Scientist: A site on the DUF6572 domain-containing protein, from bacteria, sets greasy helical surface beside glutamates and polar amides. How does an antibody cover the first without leaving the others short of partners? Here are the sequences.

Target: MSLDNTRIIDAVGIEAATGCTVLTITDHWDWEDEHTHLLALQEKLNSYFEFVESGQLAETRPGVSKGRVRINVVSRFPMPSVGRDLISKASDVARQIDIEVTTEHYAGSAPLQ

Starting antibody Fv: VH: EVQLEQSGAELMKPGASVKISCKATGYINFFDYMEWIKQRPGHSLEWIGEINLLLGGDYYNEKVKGKVTFTADASSNTAYMQLSSLTSEDSAVYYCARGLFYLRYWGQGTTLTVSS VL: DIELTQSPATLSVTPGDSVSLSCRASQSVRNYLHWYQQKSHESPRLLIKYYNKKRSGIPSRFSGSGSGTDFTLSINSVETEDFGVYFCQQYYQRPITFGGGTKLDIK

Structure prediction before any mutation:
Amino acid sequence: MSLDNTRIIDAVGIEAATGCTVLTITDHWDWEDEHTHLLALQEKLNSYFEFVESGQLAETRPGVSKGRVRINVVSRFPMPSVGRDLISKASDVARQIDIEVTTEHYAGSAPLQ
Amino acid sequence: EVQLEQSGAELMKPGASVKISCKATGYINFFDYMEWIKQRPGHSLEWIGEINLLLGGDYYNEKVKGKVTFTADASSNTAYMQLSSLTSEDSAVYYCARGLFYLRYWGQGTTLTVSS
Amino acid sequence: DIELTQSPATLSVTPGDSVSLSCRASQSVRNYLHWYQQKSHESPRLLIKYYNKKRSGIPSRFSGSGSGTDFTLSINSVETEDFGVYFCQQYYQRPITFGGGTKLDIK
Repeated sequence: MSLDNTRIIDAVGIEAATGCTVLTITDHWDWEDEHTHLLALQEKLNSYFEFVESGQLAETRPGVSKGRVRINVVSRFPMPSVGRDLISKASDVARQIDIEVTTEHYAGSAPLQ
Repeated sequence: EVQLEQSGAELMKPGASVKISCKATGYINFFDYMEWIKQRPGHSLEWIGEINLLLGGDYYNEKVKGKVTFTADASSNTAYMQLSSLTSEDSAVYYCARGLFYLRYWGQGTTLTVSS
Repeated sequence: DIELTQSPATLSVTPGDSVSLSCRASQSVRNYLHWYQQKSHESPRLLIKYYNKKRSGIPSRFSGSGSGTDFTLSINSVETEDFGVYFCQQYYQRPITFGGGTKLDIK
């Protein structure tokens, strides 16, 4: 499961329509243990913030520093209110370093784009 | 604009326990941990551990396992570090600090003296 | 644990000299190395985050370089306010570790 290793950047891509660099967190965990899930997600988000702020993203993908960066959390299971609250707080932190945080729910039957 | 205000100096006897507080004002980066650092006179900085103020998760340096306990009161933005079974080796200045993996904000330090 | 070794332990200079302070990690910390200044009877103060990114308000005479295991803090034309102890710190992994410090003294 992708939250099993919070130090890994699951995907890096460019959104063609906007030129935005998108860093994807894949979250395949259910929400039976909400507290453990929130801690893992928070650590994963922090690792992504650090990947951008440390300059590692720019080294891996020259030219990305010219464009916007967005972190997209793709959840297998519907995110409960405590998860949405965490994402809201993460968005506030991310704006301080010019990063947007978004979420989407992958319904399970369609492949991720 | 975060400010960290620590409780005052403590003079303690060996074997006692002490609780040091660190209150954060001006906020807001709750996606960080409150870090606790020890500095003995003439020595480098030693990481004691950290507590997540939002979620309560904590991590301790293995060297201090069993000696230190972290707690936090989210309603007052205050973190606490309790040291037990004090010895002269616990005499030091103790700092709280915050930031995203780097320590941007530091408390003023709390001097603990353990004297027999 | 990742050990950080700072050298030299003490550096005695005259204001106006340029100096380099070394921090060597026992294994790679990538870019996750930070520098602090501690003046006598004060809390440490962040100077540089992620090896080369100066905190707002830090004078241009300070700079950081390196990567992986070998890092350098440079001070061009040392001023009297720069004297104190300098620490490196990593948080690539727990536990957080600090170097032993380099004391910058007036000669």

Colleague: Every binding verdict here is drawn from predicted structures, and neither verdicts nor structures are measured. Numbering runs sequentially along each chain.

At the start, heavy-chain F31 lies against the target's Q42, L45, L86, K89, A90 and V93. Heavy-chain Y33 and Y59 hydrogen-bond to the target's E43, which also forms a salt bridge with light-chain R94. Other light-chain residues cover the target's E50, E53, S54 and Q56. Each mutant is built on the running best and compared with it.

Scientist: What does heavy-chain F101N, in CDR-H3, do?

Colleague: It scores below the starting design. The phenylalanine rests against the target's N46 and E50, while the mutant has no reliable pose. Asparagine might seem suited to polar neighbours, but it probably cannot replace the ring's broad contact surface.

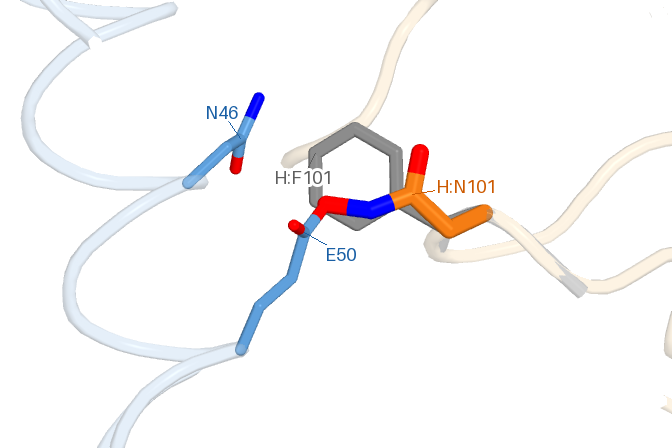
Heavy-chain F101N beside the target's N46 and E50, with the old side chain gray, the new one orange and target residues blue. Dashes in these pictures mark polar contacts in a single prediction; some don't hold up in repeat predictions, and the text doesn't count them.

Scientist: And heavy-chain N29Y with light-chain K49G and Y50N?

Colleague: Computed binding goes down. Heavy-chain N29 only grazes the target's V93, and light-chain K49, in the framework, grazes its E53. Light-chain Y50 covers the target's E50, E53 and S54, so that ring is the likeliest loss, but the mutant's placement is uncertain and the mutations cannot be separated.

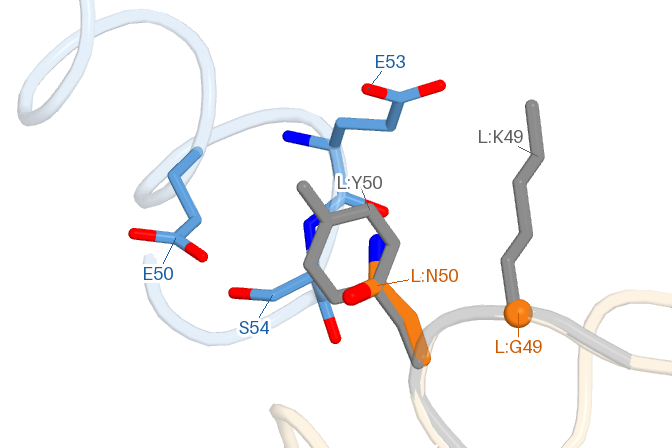
Light-chain Y50N and K49G, laid onto the earlier pose, near the target's E50, E53 and S54.

Scientist: What about heavy-chain N52G and L54M, in CDR-H2, plus light-chain K49L?

Colleague: That is a poorer predicted binder. Heavy-chain N52 hydrogen-bonds to the target's Q42, and heavy-chain L54 leans on its K89. Glycine has no side chain for that bond, and leucine removes a positive charge near the target's E53. Either could matter, but no dependable pose emerges to tell us.

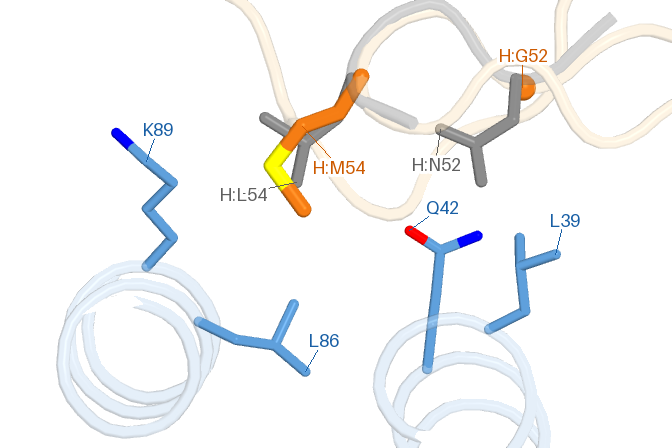
Heavy-chain L54M and N52G with the target's L39, Q42, L86 and K89.

Scientist: Suppose heavy-chain N52E comes with light-chain Y32R and Y91I.

Colleague: The mutant ranks lower and has no clear pose. It alters the heavy-chain partner of the target's Q42, the light-chain Y32 ring lying across the target's E50, S54 and Q56, and light-chain Y91, which brushes its R7 and E50. No one mutation can be blamed.

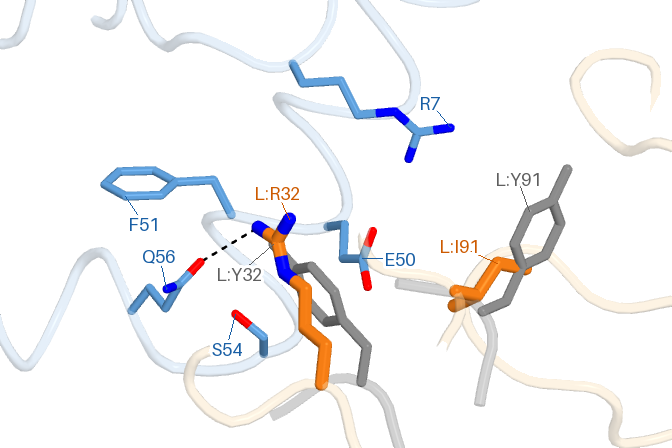
Light-chain Y32R and Y91I among the target's R7, E50, S54 and Q56.

Scientist: How does heavy-chain Y102W fare alone?

Colleague: It scores below the running best, still the starting design. This CDR-H3 tyrosine has no consistent target contact here, yet tryptophan leaves the pose unresolved. The contacts don't explain it, though the larger ring might disturb the loop.

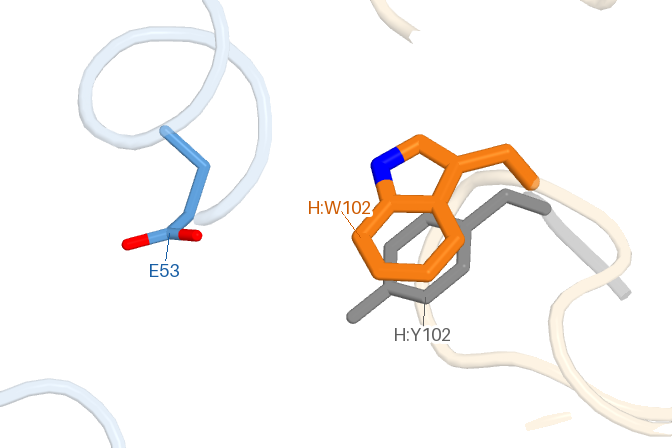
Heavy-chain Y102W near the target's E53.

Scientist: And heavy-chain N29Q and Y102L with light-chain Y92D?

Colleague: Computed binding goes down, with no trustworthy placement. The original heavy-chain residues touch little, while light-chain Y92 hydrogen-bonds to the target's R7 through backbone. A backbone bond could survive a side-chain swap, so the cause is unclear.

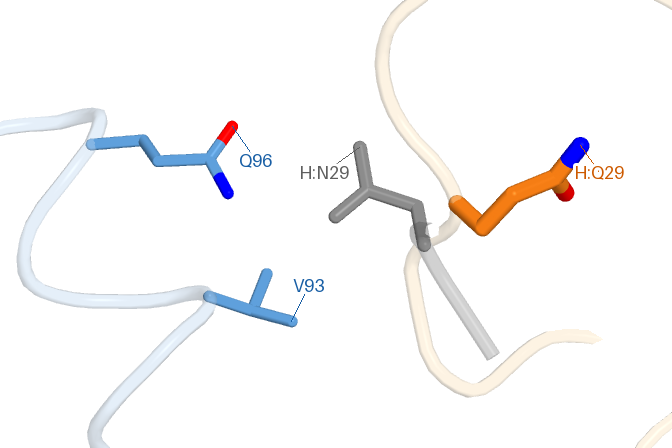
Heavy-chain N29Q near the target's V93 and Q96.

Scientist: What happens with light-chain Y50K, in CDR-L2?

Colleague: It makes a poorer predicted binder. Lysine could in principle pair with the target's E50 or E53, but the pose becomes uncertain. Apparently a positive charge here cannot replace a flat ring spanning those residues and the target's S54.

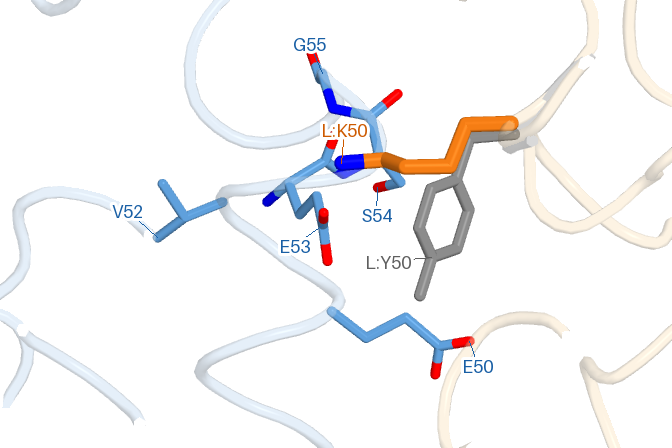
Light-chain Y50K, laid onto the earlier pose, beside the target's E50, E53 and S54.

Scientist: And light-chain Y91D, in CDR-L3?

Colleague: That ranks lower, without a settled pose. The tyrosine only skims the target's R7 and E50. Aspartate may repel that glutamate, or the ring may support neighbouring antibody loops.

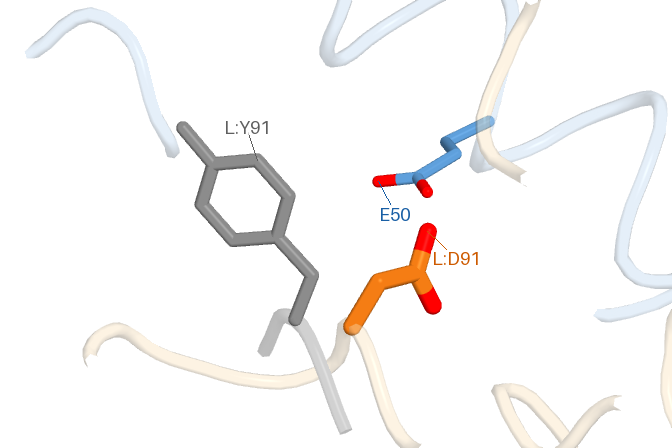
Light-chain Y91D near the target's E50.

Scientist: What about light-chain Y32K, in CDR-L1?

Colleague: It scores above the starting design and becomes the running best. The tyrosine lies across the target's E50, S54 and Q56. Lysine keeps only the E50 contact but adds a salt bridge to it, which seems to outweigh sitting near the target's positive R7. The earlier arginine here came with other mutations, so it doesn't show whether any positive residue would serve.

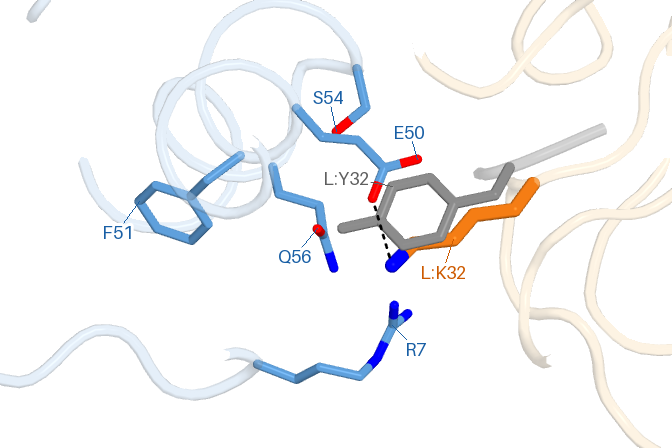
Light-chain Y32K among the target's R7, E50, S54 and Q56.

Scientist: With that lysine in place, what does heavy-chain L100Y do?

Colleague: Computed binding stays about level, and leucine is kept. Both side chains rest against the target's N46 from CDR-H3, so the larger ring finds no new partner.

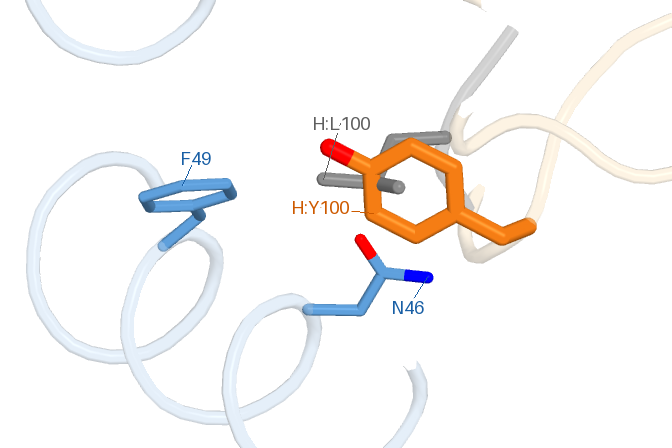
Heavy-chain L100Y beside the target's N46 and F49.

Scientist: And light-chain Y50G?

Colleague: It scores far below the running best, where the tyrosine hydrogen-bonds to the target's E50 and covers E50 and S54. Glycine can supply neither hydroxyl nor surface, and no reliable pose remains. Together with Y50K, this suggests the position needs its ring.

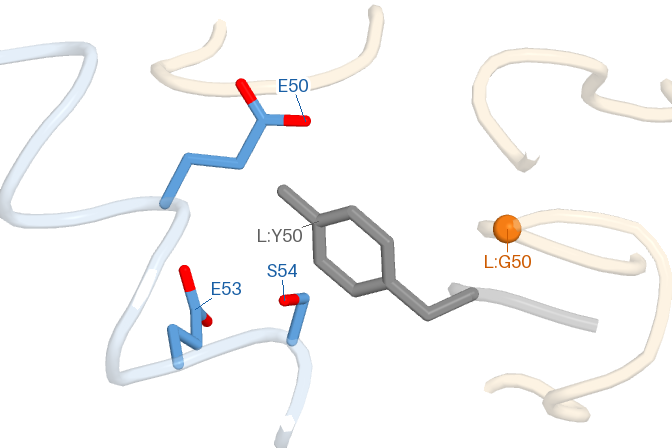
Light-chain Y50G beside the target's E50, E53 and S54.

Scientist: How does light-chain R30D, a charge reversal in CDR-L1, come out?

Colleague: It is a better predicted binder and is carried forward. Arginine hydrogen-bonds to the target's Q56 in the starting design, but by now only grazes it, as does aspartate. Elsewhere, heavy-chain N29 settles against the target's V93. That might reflect a small shift in pose, but the local contacts don't explain the gain.

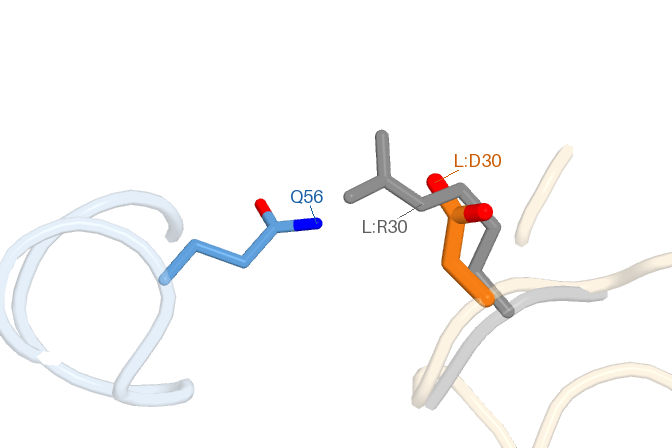
Light-chain R30D near the target's Q56.

Scientist: What does heavy-chain L100Y do on this background?

Colleague: Here it ranks lower. Tyrosine keeps the contact with the target's N46 and reaches its F49, but heavy-chain F31 loses the target's V93. Light-chain K32 moves away from the target's R7 and trades its E50 salt bridge for a hydrogen bond to Q56. The added bulk seems to offer no net benefit on either background, and here may displace better contacts.

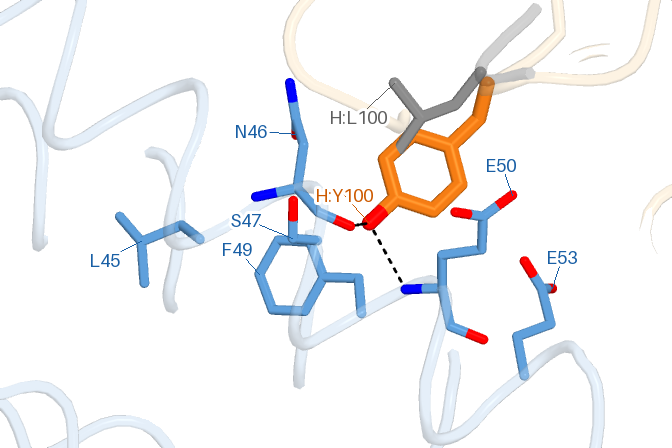
Heavy-chain L100Y with the target's L45, N46, F49 and E50.

Scientist: And heavy-chain F101T?

Colleague: Computed binding goes down sharply. Threonine touches and hydrogen-bonds to the target's E50, but loses the ring's contact with N46. Light-chain K32 again swaps its salt bridge for a bond to the target's Q56. As with asparagine, a small polar group seems a poor exchange for phenylalanine.

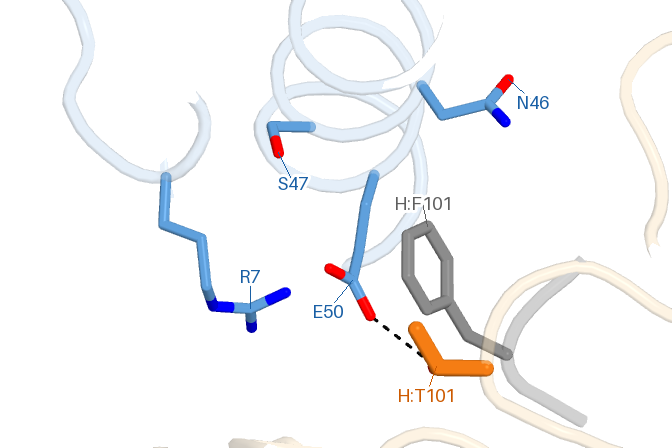
Heavy-chain F101T with the target's R7, N46, S47 and E50.

Scientist: What of heavy-chain L54Y and F101N with light-chain Y50T?

Colleague: That is a far poorer predicted binder, with no dependable pose. It removes both rings that lie on the target's E50 and enlarges the residue against its K89. The result fits the earlier single mutations of those rings, but says little about L54Y.

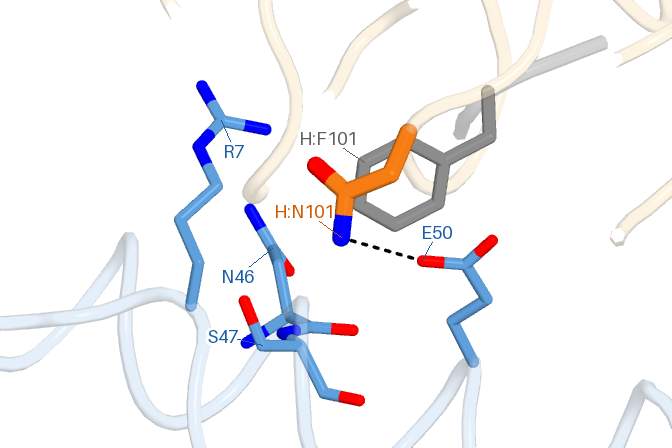
Heavy-chain F101N with the target's R7, N46, S47 and E50.

Scientist: And heavy-chain N52S with light-chain K53M and R55M?

Colleague: This mutant ranks higher and becomes the running best. Heavy-chain S52 keeps the hydrogen bond to the target's Q42 with a shorter side chain. Light-chain M53 rests on the target's S54 as lysine does, and neither residue at light-chain 55 makes a lasting contact. The contacts don't explain the gain, and no single mutation can take credit.

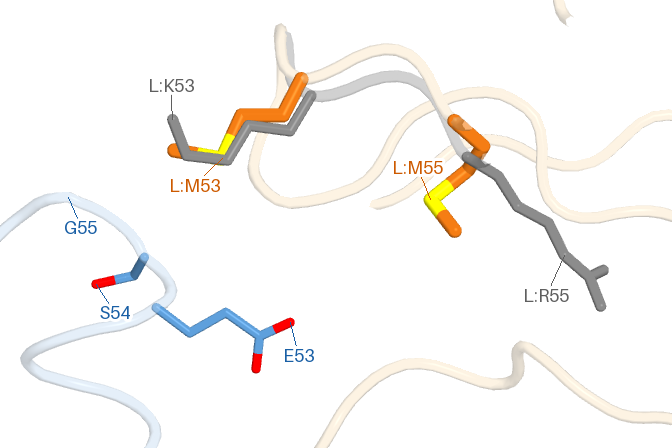
Light-chain K53M and R55M near the target's E53, S54 and G55.

Scientist: What about light-chain N31E, Y50M and R94K?

Colleague: It scores far below the running best and lacks a clear pose. Light-chain N31 hydrogen-bonds to the backbone of the target's S54, and glutamate has no side-chain donor to offer. Methionine lacks the ring and hydroxyl that meet the target's E50, and lysine may not reproduce arginine's salt bridge to its E43. Any of these could contribute.

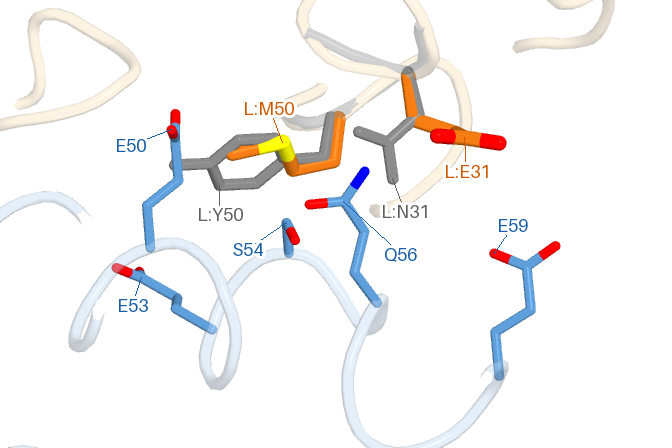
Light-chain Y50M and N31E, laid onto the earlier pose, near the target's E50, E53, S54 and Q56.

Scientist: Which design is best overall?

Colleague: The one carrying heavy-chain N52S and light-chain R30D, Y32K, K53M and R55M. It is a far better predicted binder than the start, although confidence in its interface is only moderate.

Its sequence is: VH: EVQLEQSGAELMKPGASVKISCKATGYINFFDYMEWIKQRPGHSLEWIGEISLLLGGDYYNEKVKGKVTFTADASSNTAYMQLSSLTSEDSAVYYCARGLFYLRYWGQGTTLTVSS VL: DIELTQSPATLSVTPGDSVSLSCRASQSVDNKLHWYQQKSHESPRLLIKYYNMKMSGIPSRFSGSGSGTDFTLSINSVETEDFGVYFCQQYYQRPITFGGGTKLDIK

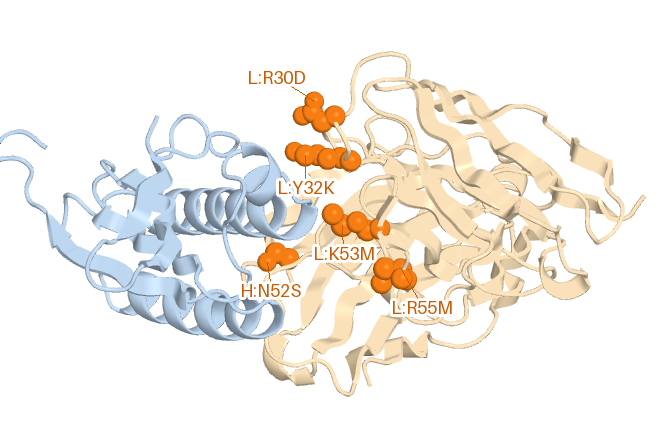
The whole final complex, with the target pale blue, the binder pale orange and side chains that differ from the start as orange spheres.

Scientist: So what does this target want from a binder?

Colleague: The predictions favor rings and a well-placed positive charge around the target's E50: phenylalanine at heavy-chain 101, tyrosine at light-chain 50 and lysine at light-chain 32. Those have the clearest support from single mutations. They also favor keeping light-chain Y91 and heavy-chain Y102, which in the final model hydrogen-bonds to the target's E53, alongside a salt bridge from light-chain K49.

Other preferences rest mainly on modelled contacts. Heavy-chain F31 covers the patch around the target's L45, F49, L86 and V93, while heavy-chain L54 and L55 supply nonpolar surface against its K89, L38 and L39. The target's Q42 takes a small hydrogen-bonding residue at heavy-chain 52, its E43 takes heavy-chain Y33 and light-chain R94, and its S54 backbone takes light-chain N31.

The predictions weigh against trading the rings at heavy-chain 101 or light-chain 50 for small or polar side chains, enlarging heavy-chain 100 or 102, and putting aspartate at light-chain 91. Nor do they favor positive charge simply because glutamates are near: lysine raises computed binding at light-chain 32 and lowers it at light-chain 50.